# Designing a nanobody against SRP19

The target is the signal recognition particle 19 kDa protein (SRP19) from Thermoprotei. Its site is a stretch of strands and loops where isoleucines lie among charged residues.

Target sequence: MRNTQQRKIIIWPVYFDSRYPRKGGRRAPLSFSVENPSLDLIAKAARASGLKIIIDENSKHPKTWFDSKGRIIVYTDLKKSEVIKRIGRELRNICRKERKK

Starting nanobody: QVQLVESGGGLVQAGDSLTLSCAASGRTSSIGTVGWFRQHPGKEREFVASIVLEFDETYYADSVKGRFTISRDDVKNMVYLQMNSLKPEDTAVYYCAAIPENYPTTNPAKYDYWGQGTQVTVSS

Backbone model:
Amino acid sequence: MRNTQQRKIIIWPVYFDSRYPRKGGRRAPLSFSVENPSLDLIAKAARASGLKIIIDENSKHPKTWFDSKGRIIVYTDLKKSEVIKRIGRELRNICRKERKK
Amino acid sequence: QVQLVESGGGLVQAGDSLTLSCAASGRTSSIGTVGWFRQHPGKEREFVASIVLEFDETYYADSVKGRFTISRDDVKNMVYLQMNSLKPEDTAVYYCAAIPENYPTTNPAKYDYWGQGTQVTVSS
Repeated sequence: MRNTQQRKIIIWPVYFDSRYPRKGGRRAPLSFSVENPSLDLIAKAARASGLKIIIDENSKHPKTWFDSKGRIIVYTDLKKSEVIKRIGRELRNICRKERKK
Repeated sequence: QVQLVESGGGLVQAGDSLTLSCAASGRTSSIGTVGWFRQHPGKEREFVASIVLEFDETYYADSVKGRFTISRDDVKNMVYLQMNSLKPEDTAVYYCAAIPENYPTTNPAKYDYWGQGTQVTVSS
């Protein structure tokens, strides 16, 4: 008998924040990062990549707790690295469209 | 647009149970999160419980954990708040509220749609 449930993957805005080195919490390459990304922007990128998410504004990342940005919870069977890559790609697409305007 | 109507409030004794209902109508398929808030006399509205409908993920204020249960019936477009072991401090006007996102925020200002409220009074 197979019991399949999607996993919960925690994604923090600092993962995509070009202000921080990887030691400071960034997990995406700089080409997939922006300066001080909002929770709403990360959530928008995640939804644009087809990911199912919950927005959790009240949680604090242990390394950047002072920044108080919340997190998103992704429901997926994908590996965390793949989730980060997909969100980063869409984040870059959103930022390119916004610059042209 | 979404309309929400609460029902089931009333006067009960401490220790009693009561079930509140929130009936949703209109564009109900666009609702992502439903929350219950309450307003004590002279106070701001405070978060009680919420449910993210897509995942049946539930959230509770610490003051009600273990006593209150939020649930839903998609066929009837209803969300319920089962309140057990009621205390006088649970006396308040109870509101259901909704937003399109999967966003169980405790901030009432983020919710787009609100019911008109139902009074719950718990006497000792």

All structures and binding effects described here are computed, and none is measured. Numbering runs sequentially along each chain, with no antibody scheme.

The site centers on the target strand from I53 to D56. The binder's CDR2 starts against target K8, K52, I54 and Y75, while its CDR3 follows the strand toward target E57. Changes are always in the binder, and each variant is made from and compared with the parent sequence, the best design so far.

1. What does T105Y do to a CDR3 threonine that hydrogen-bonds to target E57? It is predicted to impair binding. The variant has no reliable placement on the target, so new contacts are unknown. Tyrosine may be too long to put its hydroxyl where threonine does.

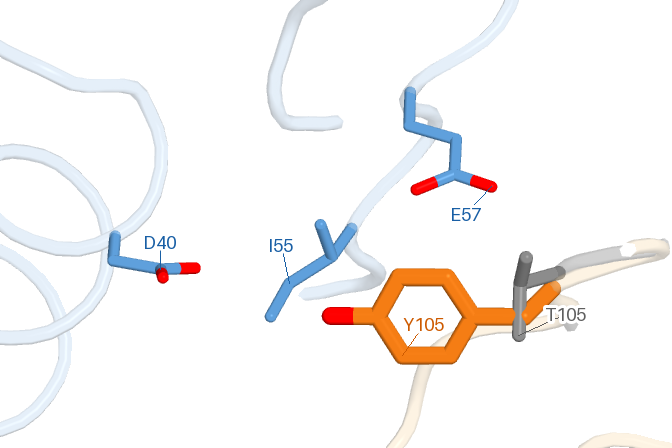
T105Y is overlaid on the parent's pose, with the old side chain gray, the new one orange and target D40, I55 and E57 blue. Each close-up shows one of several predicted models, with close polar atoms joined by dashes; the text counts only contacts that most of the models share.

2. In CDR3, N102 touches target I54 and hydrogen-bonds to the backbone of I53 and I55, while binder Y103 rests on target I55 and hydrogen-bonds to target E57. How does N102R+Y103S fare? It scores below the parent sequence, with an uncertain pose. Arginine may crowd the strand, or serine may leave it uncovered.

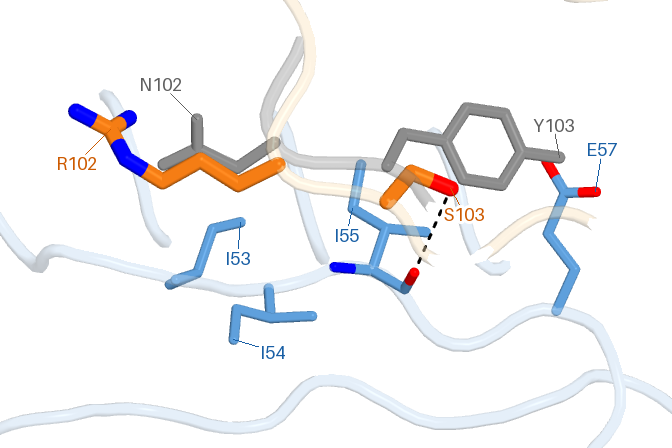
N102R+Y103S is shown with target I53, I54, I55 and E57.

3. What about N102D, at the same strand-bonding asparagine? This is expected to reduce affinity, and no clear complex emerges. Aspartate has a similar shape but lacks the amide hydrogens that probably serve the bond to target I53.

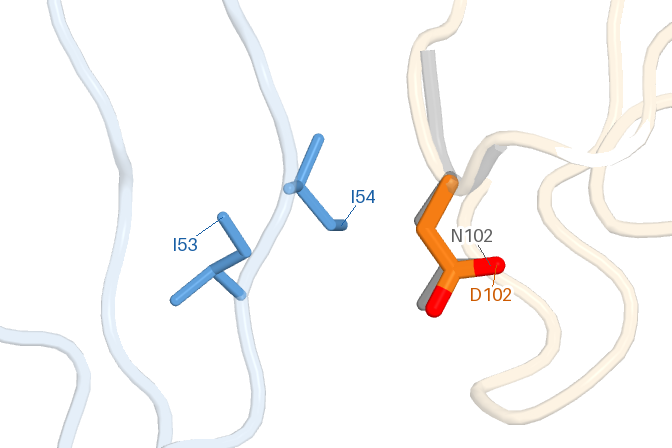
N102D is overlaid on the parent's pose beside target I53 and I54.

4. F55 in CDR2 lies against target K52, I54 and Y75, whereas P100 in CDR3 makes no lasting contact. What follows from F55Y+P100L? The pair is predicted to be deleterious. Its contacts are unresolved, so either the added hydroxyl or a less rigid CDR3 could be responsible.

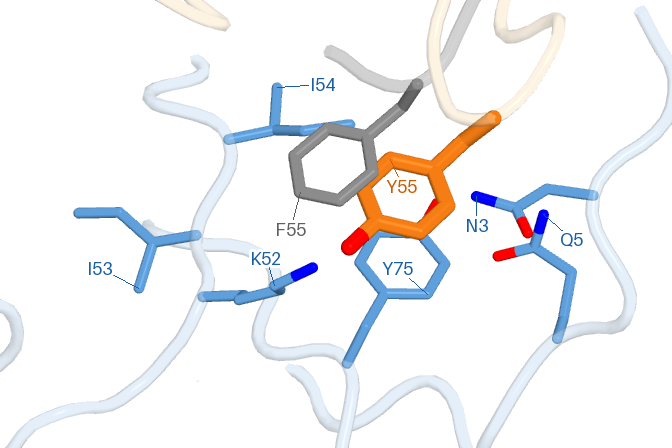
F55Y appears with target N3, Q5, K52, I53, I54 and Y75.

5. How does V52A+F55M affect binding, given that both CDR2 residues touch target I54? The variant is predicted to bind worse and cannot be positioned with confidence. Shortening valine and replacing a ring with a flexible chain may loosen the nonpolar cover over that isoleucine.

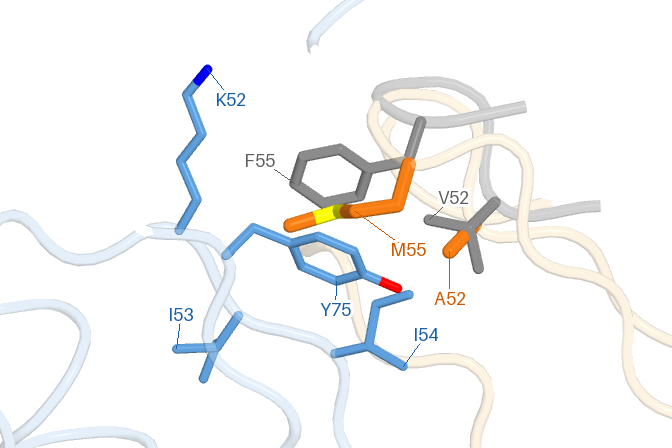
V52A+F55M is drawn with target K52, I53, I54 and Y75.

6. Binder E57, in CDR2, forms a salt bridge with target K8 and a hydrogen bond to Y75. Binder V52 and Y103 cover the strand, and T106 in CDR3 grazes target E57 and N58. What does V52Y+E57V+Y103H+T106Y do? It scores below the parent sequence and yields no dependable pose. Removing the carboxylate or adding bulky rings could each explain this.

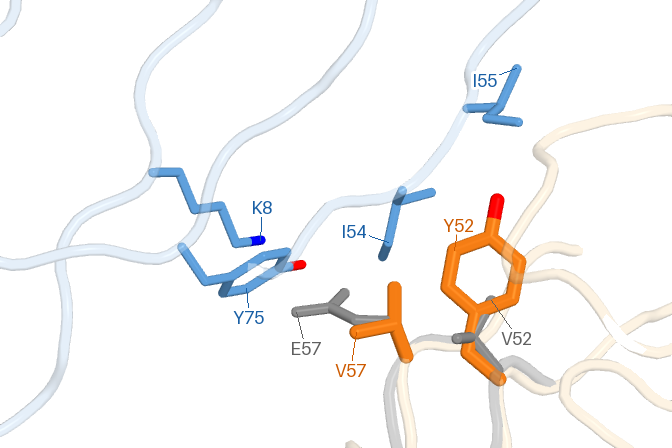
V52Y+E57V is overlaid on the parent's pose near target K8, I54, I55 and Y75.

7. What happens with F55L+E57K+Y59M+Y103K, which alters the CDR2 contacts around target K8, I54 and Y75, including binder Y59's faint touch on I54, and the CDR3 tyrosine on target I55 and E57? It is predicted to be neutral, and the parent sequence stays. Binder L55 keeps the phenylalanine's partners, M59 makes no stable contact, and K103 and K110 form salt bridges with target E57. The bridges to target K8 and K52 (the latter from binder E54) disappear, as does binder T105's hydrogen bond. Gains and losses may cancel.

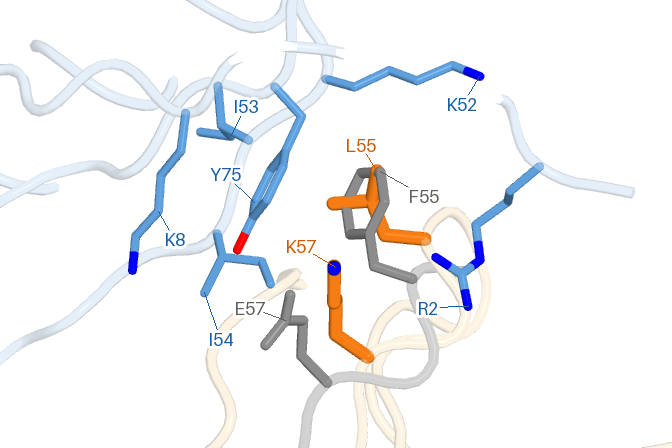
F55L+E57K is shown among target R2, K8, K52, I53, I54 and Y75.

8. What does N102L make of the asparagine beside target I53 and I54? The change is predicted to impair binding, leaving the pose in doubt. Leucine could suit a neighboring isoleucine, but its side chain cannot hydrogen-bond, which likely matters more.

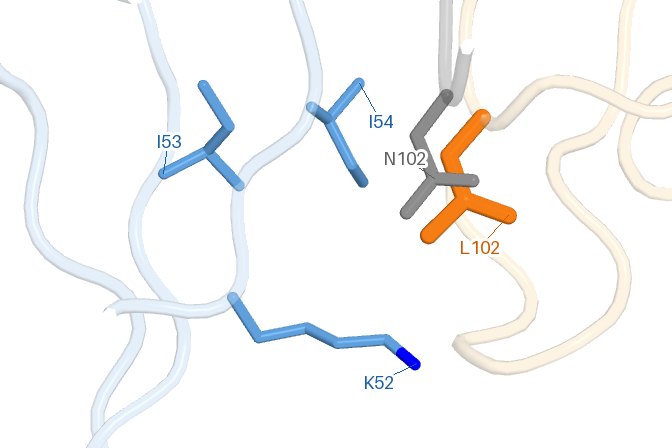
N102L is drawn beside target K52, I53 and I54.

9. And N102F, which puts a ring at that same strand contact? It is expected to reduce affinity. Again there is no trustworthy pose, suggesting that more nonpolar surface cannot replace the small amide.

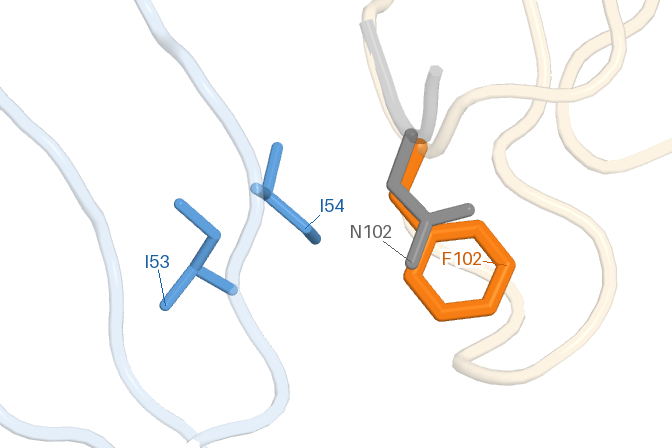
N102F appears with target I53 and I54.

10. K110 in CDR3 has no persistent target partner, so what is the effect of K110H? The variant is predicted to bind worse, with no settled placement. The parent's contacts do not explain this, though positive charge near target E57 may help at a distance.

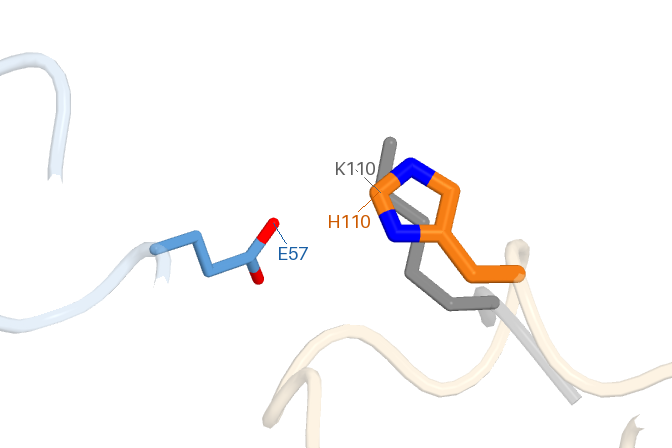
K110H is shown with target E57.

11. How does Y103R fare, replacing the ring that meets target I55 and E57? It is predicted to improve binding and enters the parent sequence. Arginine still lies against both residues and forms salt bridges with target D40 and E57, while binder K110 also pairs with target E57. A long, positively tipped chain appears to suit this acidic patch.

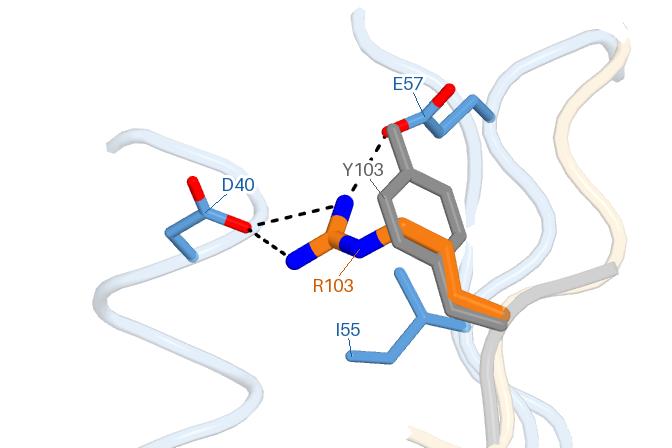
Y103R is drawn with target D40, I55 and E57.

12. Binder E57 engages target K8, I54 and Y75, and E101 in CDR3 only brushes target I55. What comes of E57Y+E101R? It scores below the parent sequence. The tyrosine touches target I54 and I73 without the bonds to K8 and Y75, and the arginine finds no regular partner. Binder T105 and K110 also lose their bonds to target E57. These polar losses probably outweigh the new packing.

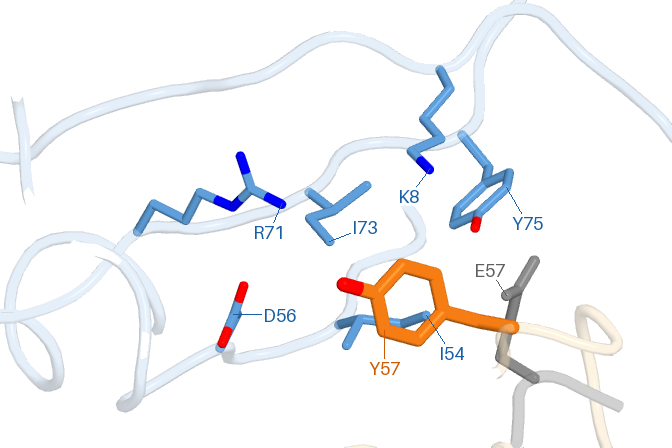
E57Y appears among target K8, I54, D56, R71, I73 and Y75.

13. Binder F55 now touches target N3, I54 and Y75, while its CDR2 neighbor D56 has no consistent contact. Binder N102 holds the strand and R103 the acidic patch. What does F55H+D56E+N102Y+R103K do? It is predicted to be strongly deleterious, and its interface is undefined. Losing the asparagine is a plausible cause, but the other changes may contribute.

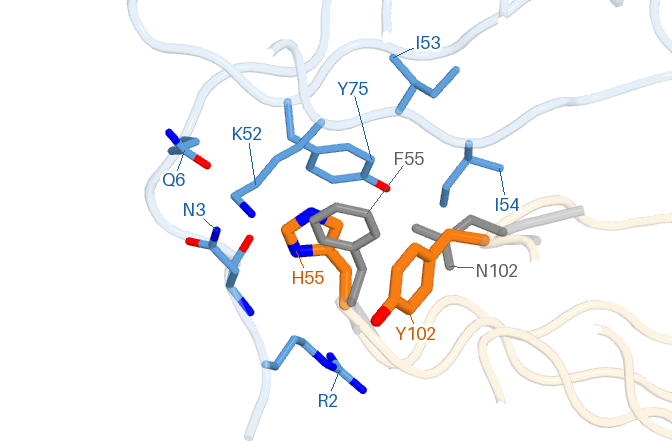
F55H+N102Y is overlaid on the parent's pose with target R2, N3, Q6, K52, I53, I54 and Y75.

14. What about F55Y+N102E+R103T+T106E, which alters the same contacting residues plus a threonine that skims target N58? It scores far below the parent sequence, without a credible pose. Removing arginine and adding glutamates may set CDR3 against the target's own negative charges.

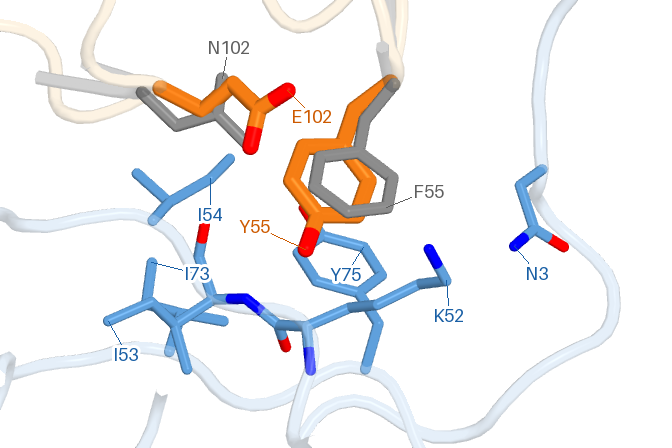
F55Y+N102E is overlaid on the parent's pose with target N3, K52, I53, I54, I73 and Y75.

15. How does F55H+E57D+E101Q+R103G fare, changing the ring on target I54, the bridge to target K8, a slight contact with target I55 and the bridges to the acidic patch? It is expected to reduce affinity sharply. No reliable complex is available, but glycine cannot make arginine's salt bridges, and aspartate may fall short of target K8.

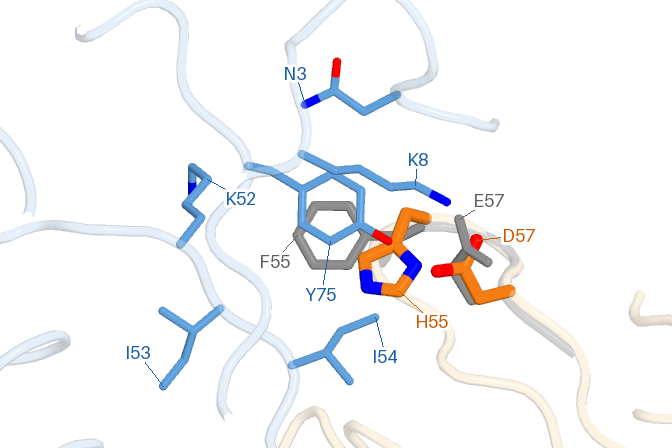
F55H+E57D is overlaid on the parent's pose with target N3, K8, K52, I53, I54 and Y75.

16. What does F55Y alone do at the contact with target N3, I54 and Y75? The variant is predicted to bind far worse, and its placement is uncertain. Only a hydroxyl is added, so this spot may lack room or a hydrogen-bond partner for it.

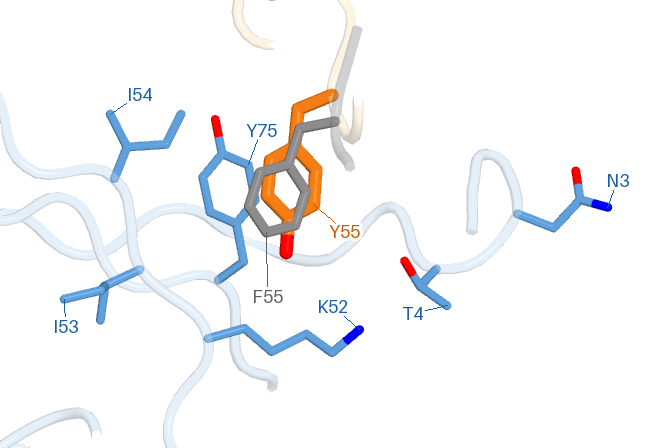
F55Y is shown with target N3, T4, K52, I53, I54 and Y75.

17. In CDR3, P104 rests on target I54 and T106 lightly touches target N58. What results from P104H+T106L? The pair is expected to enhance affinity greatly, and both changes join the parent sequence. Binder H104 contacts target D56 and makes main-chain hydrogen bonds with target I55 and E57. Binder L106 lies against target N58, adding a backbone hydrogen bond. Proline lacks a backbone NH, so replacing it plausibly extends the strand pairing, although neither change is tested alone.

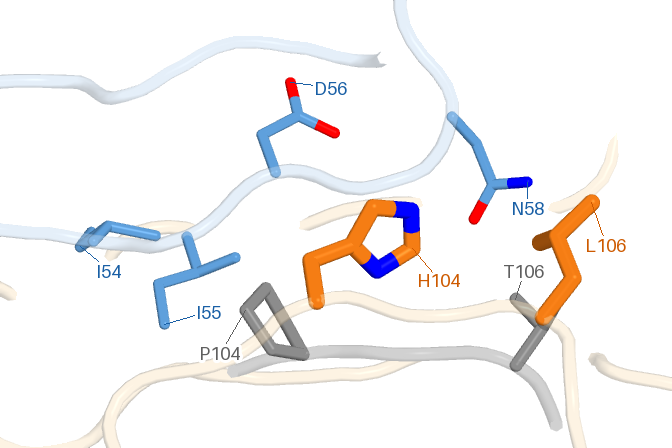
P104H+T106L is drawn with target I54, I55, D56 and N58.

18. Binder Y59 grazes target I54, D56 and I73. In CDR3, H104 pairs with the strand, A109 has no firm contact, and K110 bridges to target E57. What does Y59W+H104L+A109G+K110R do? It is predicted to be beneficial, and all its changes are kept. Binder W59 meets target N58, while binder L104 retains the backbone bonds and touches target I54 as well as D56. Binder R110 keeps the salt bridge and G109 remains unengaged. Better packing may explain the gain, but no single change can be credited.

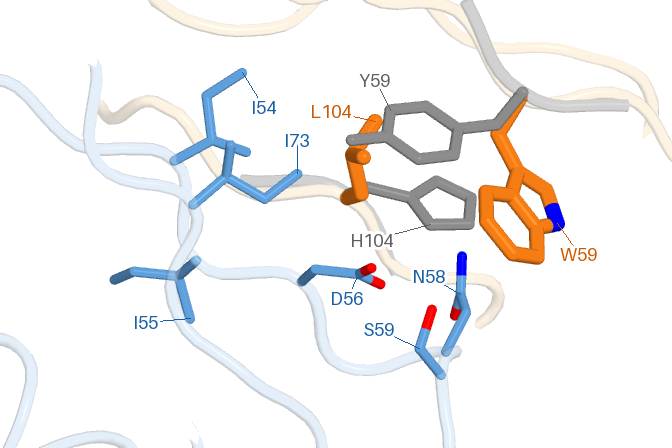
Y59W+H104L appears with target I54, I55, D56, N58, S59 and I73.

The best design overall carries Y59W+Y103R+P104L+T106L+A109G+K110R. It is predicted to bind far better than the start, with a confidently modelled interface, although framework R72 sits near the like charge of target R2.

Final nanobody: QVQLVESGGGLVQAGDSLTLSCAASGRTSSIGTVGWFRQHPGKEREFVASIVLEFDETWYADSVKGRFTISRDDVKNMVYLQMNSLKPEDTAVYYCAAIPENRLTLNPGRYDYWGQGTQVTVSS

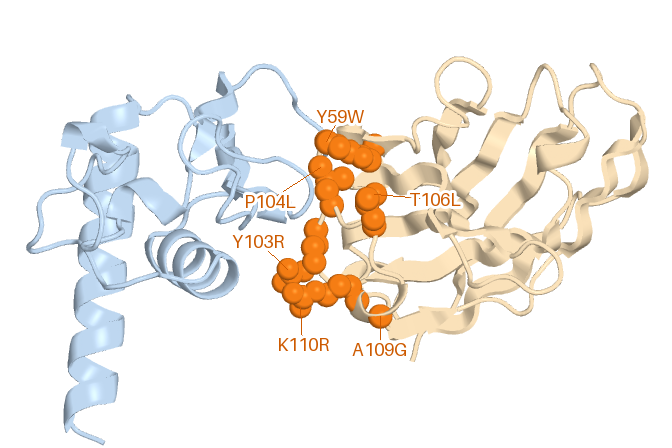
The final complex shows the target in pale blue and the binder in pale orange, with side chains that differ from the start as orange spheres.

The predictions favor a CDR3 that pairs with the target's backbone from I53 to E57. In the binder, that means asparagine at 102 and, apparently, a residue with a backbone NH at 104, such as leucine. Around target D40 and E57, they favor binder R103, the small hydroxyl-bearing T105 and a positive side chain at 110. Binder L106 and W59 cover target N58, though each is supported only in combination.

In CDR2, the predictions favor nonpolar V52 and F55 over target I54, with glutamate at 57 reaching target K8 and Y75. They argue against replacing binder N102, placing tyrosine at 55 or 105, or putting histidine at 110, and less directly against stripping positive charge from 103.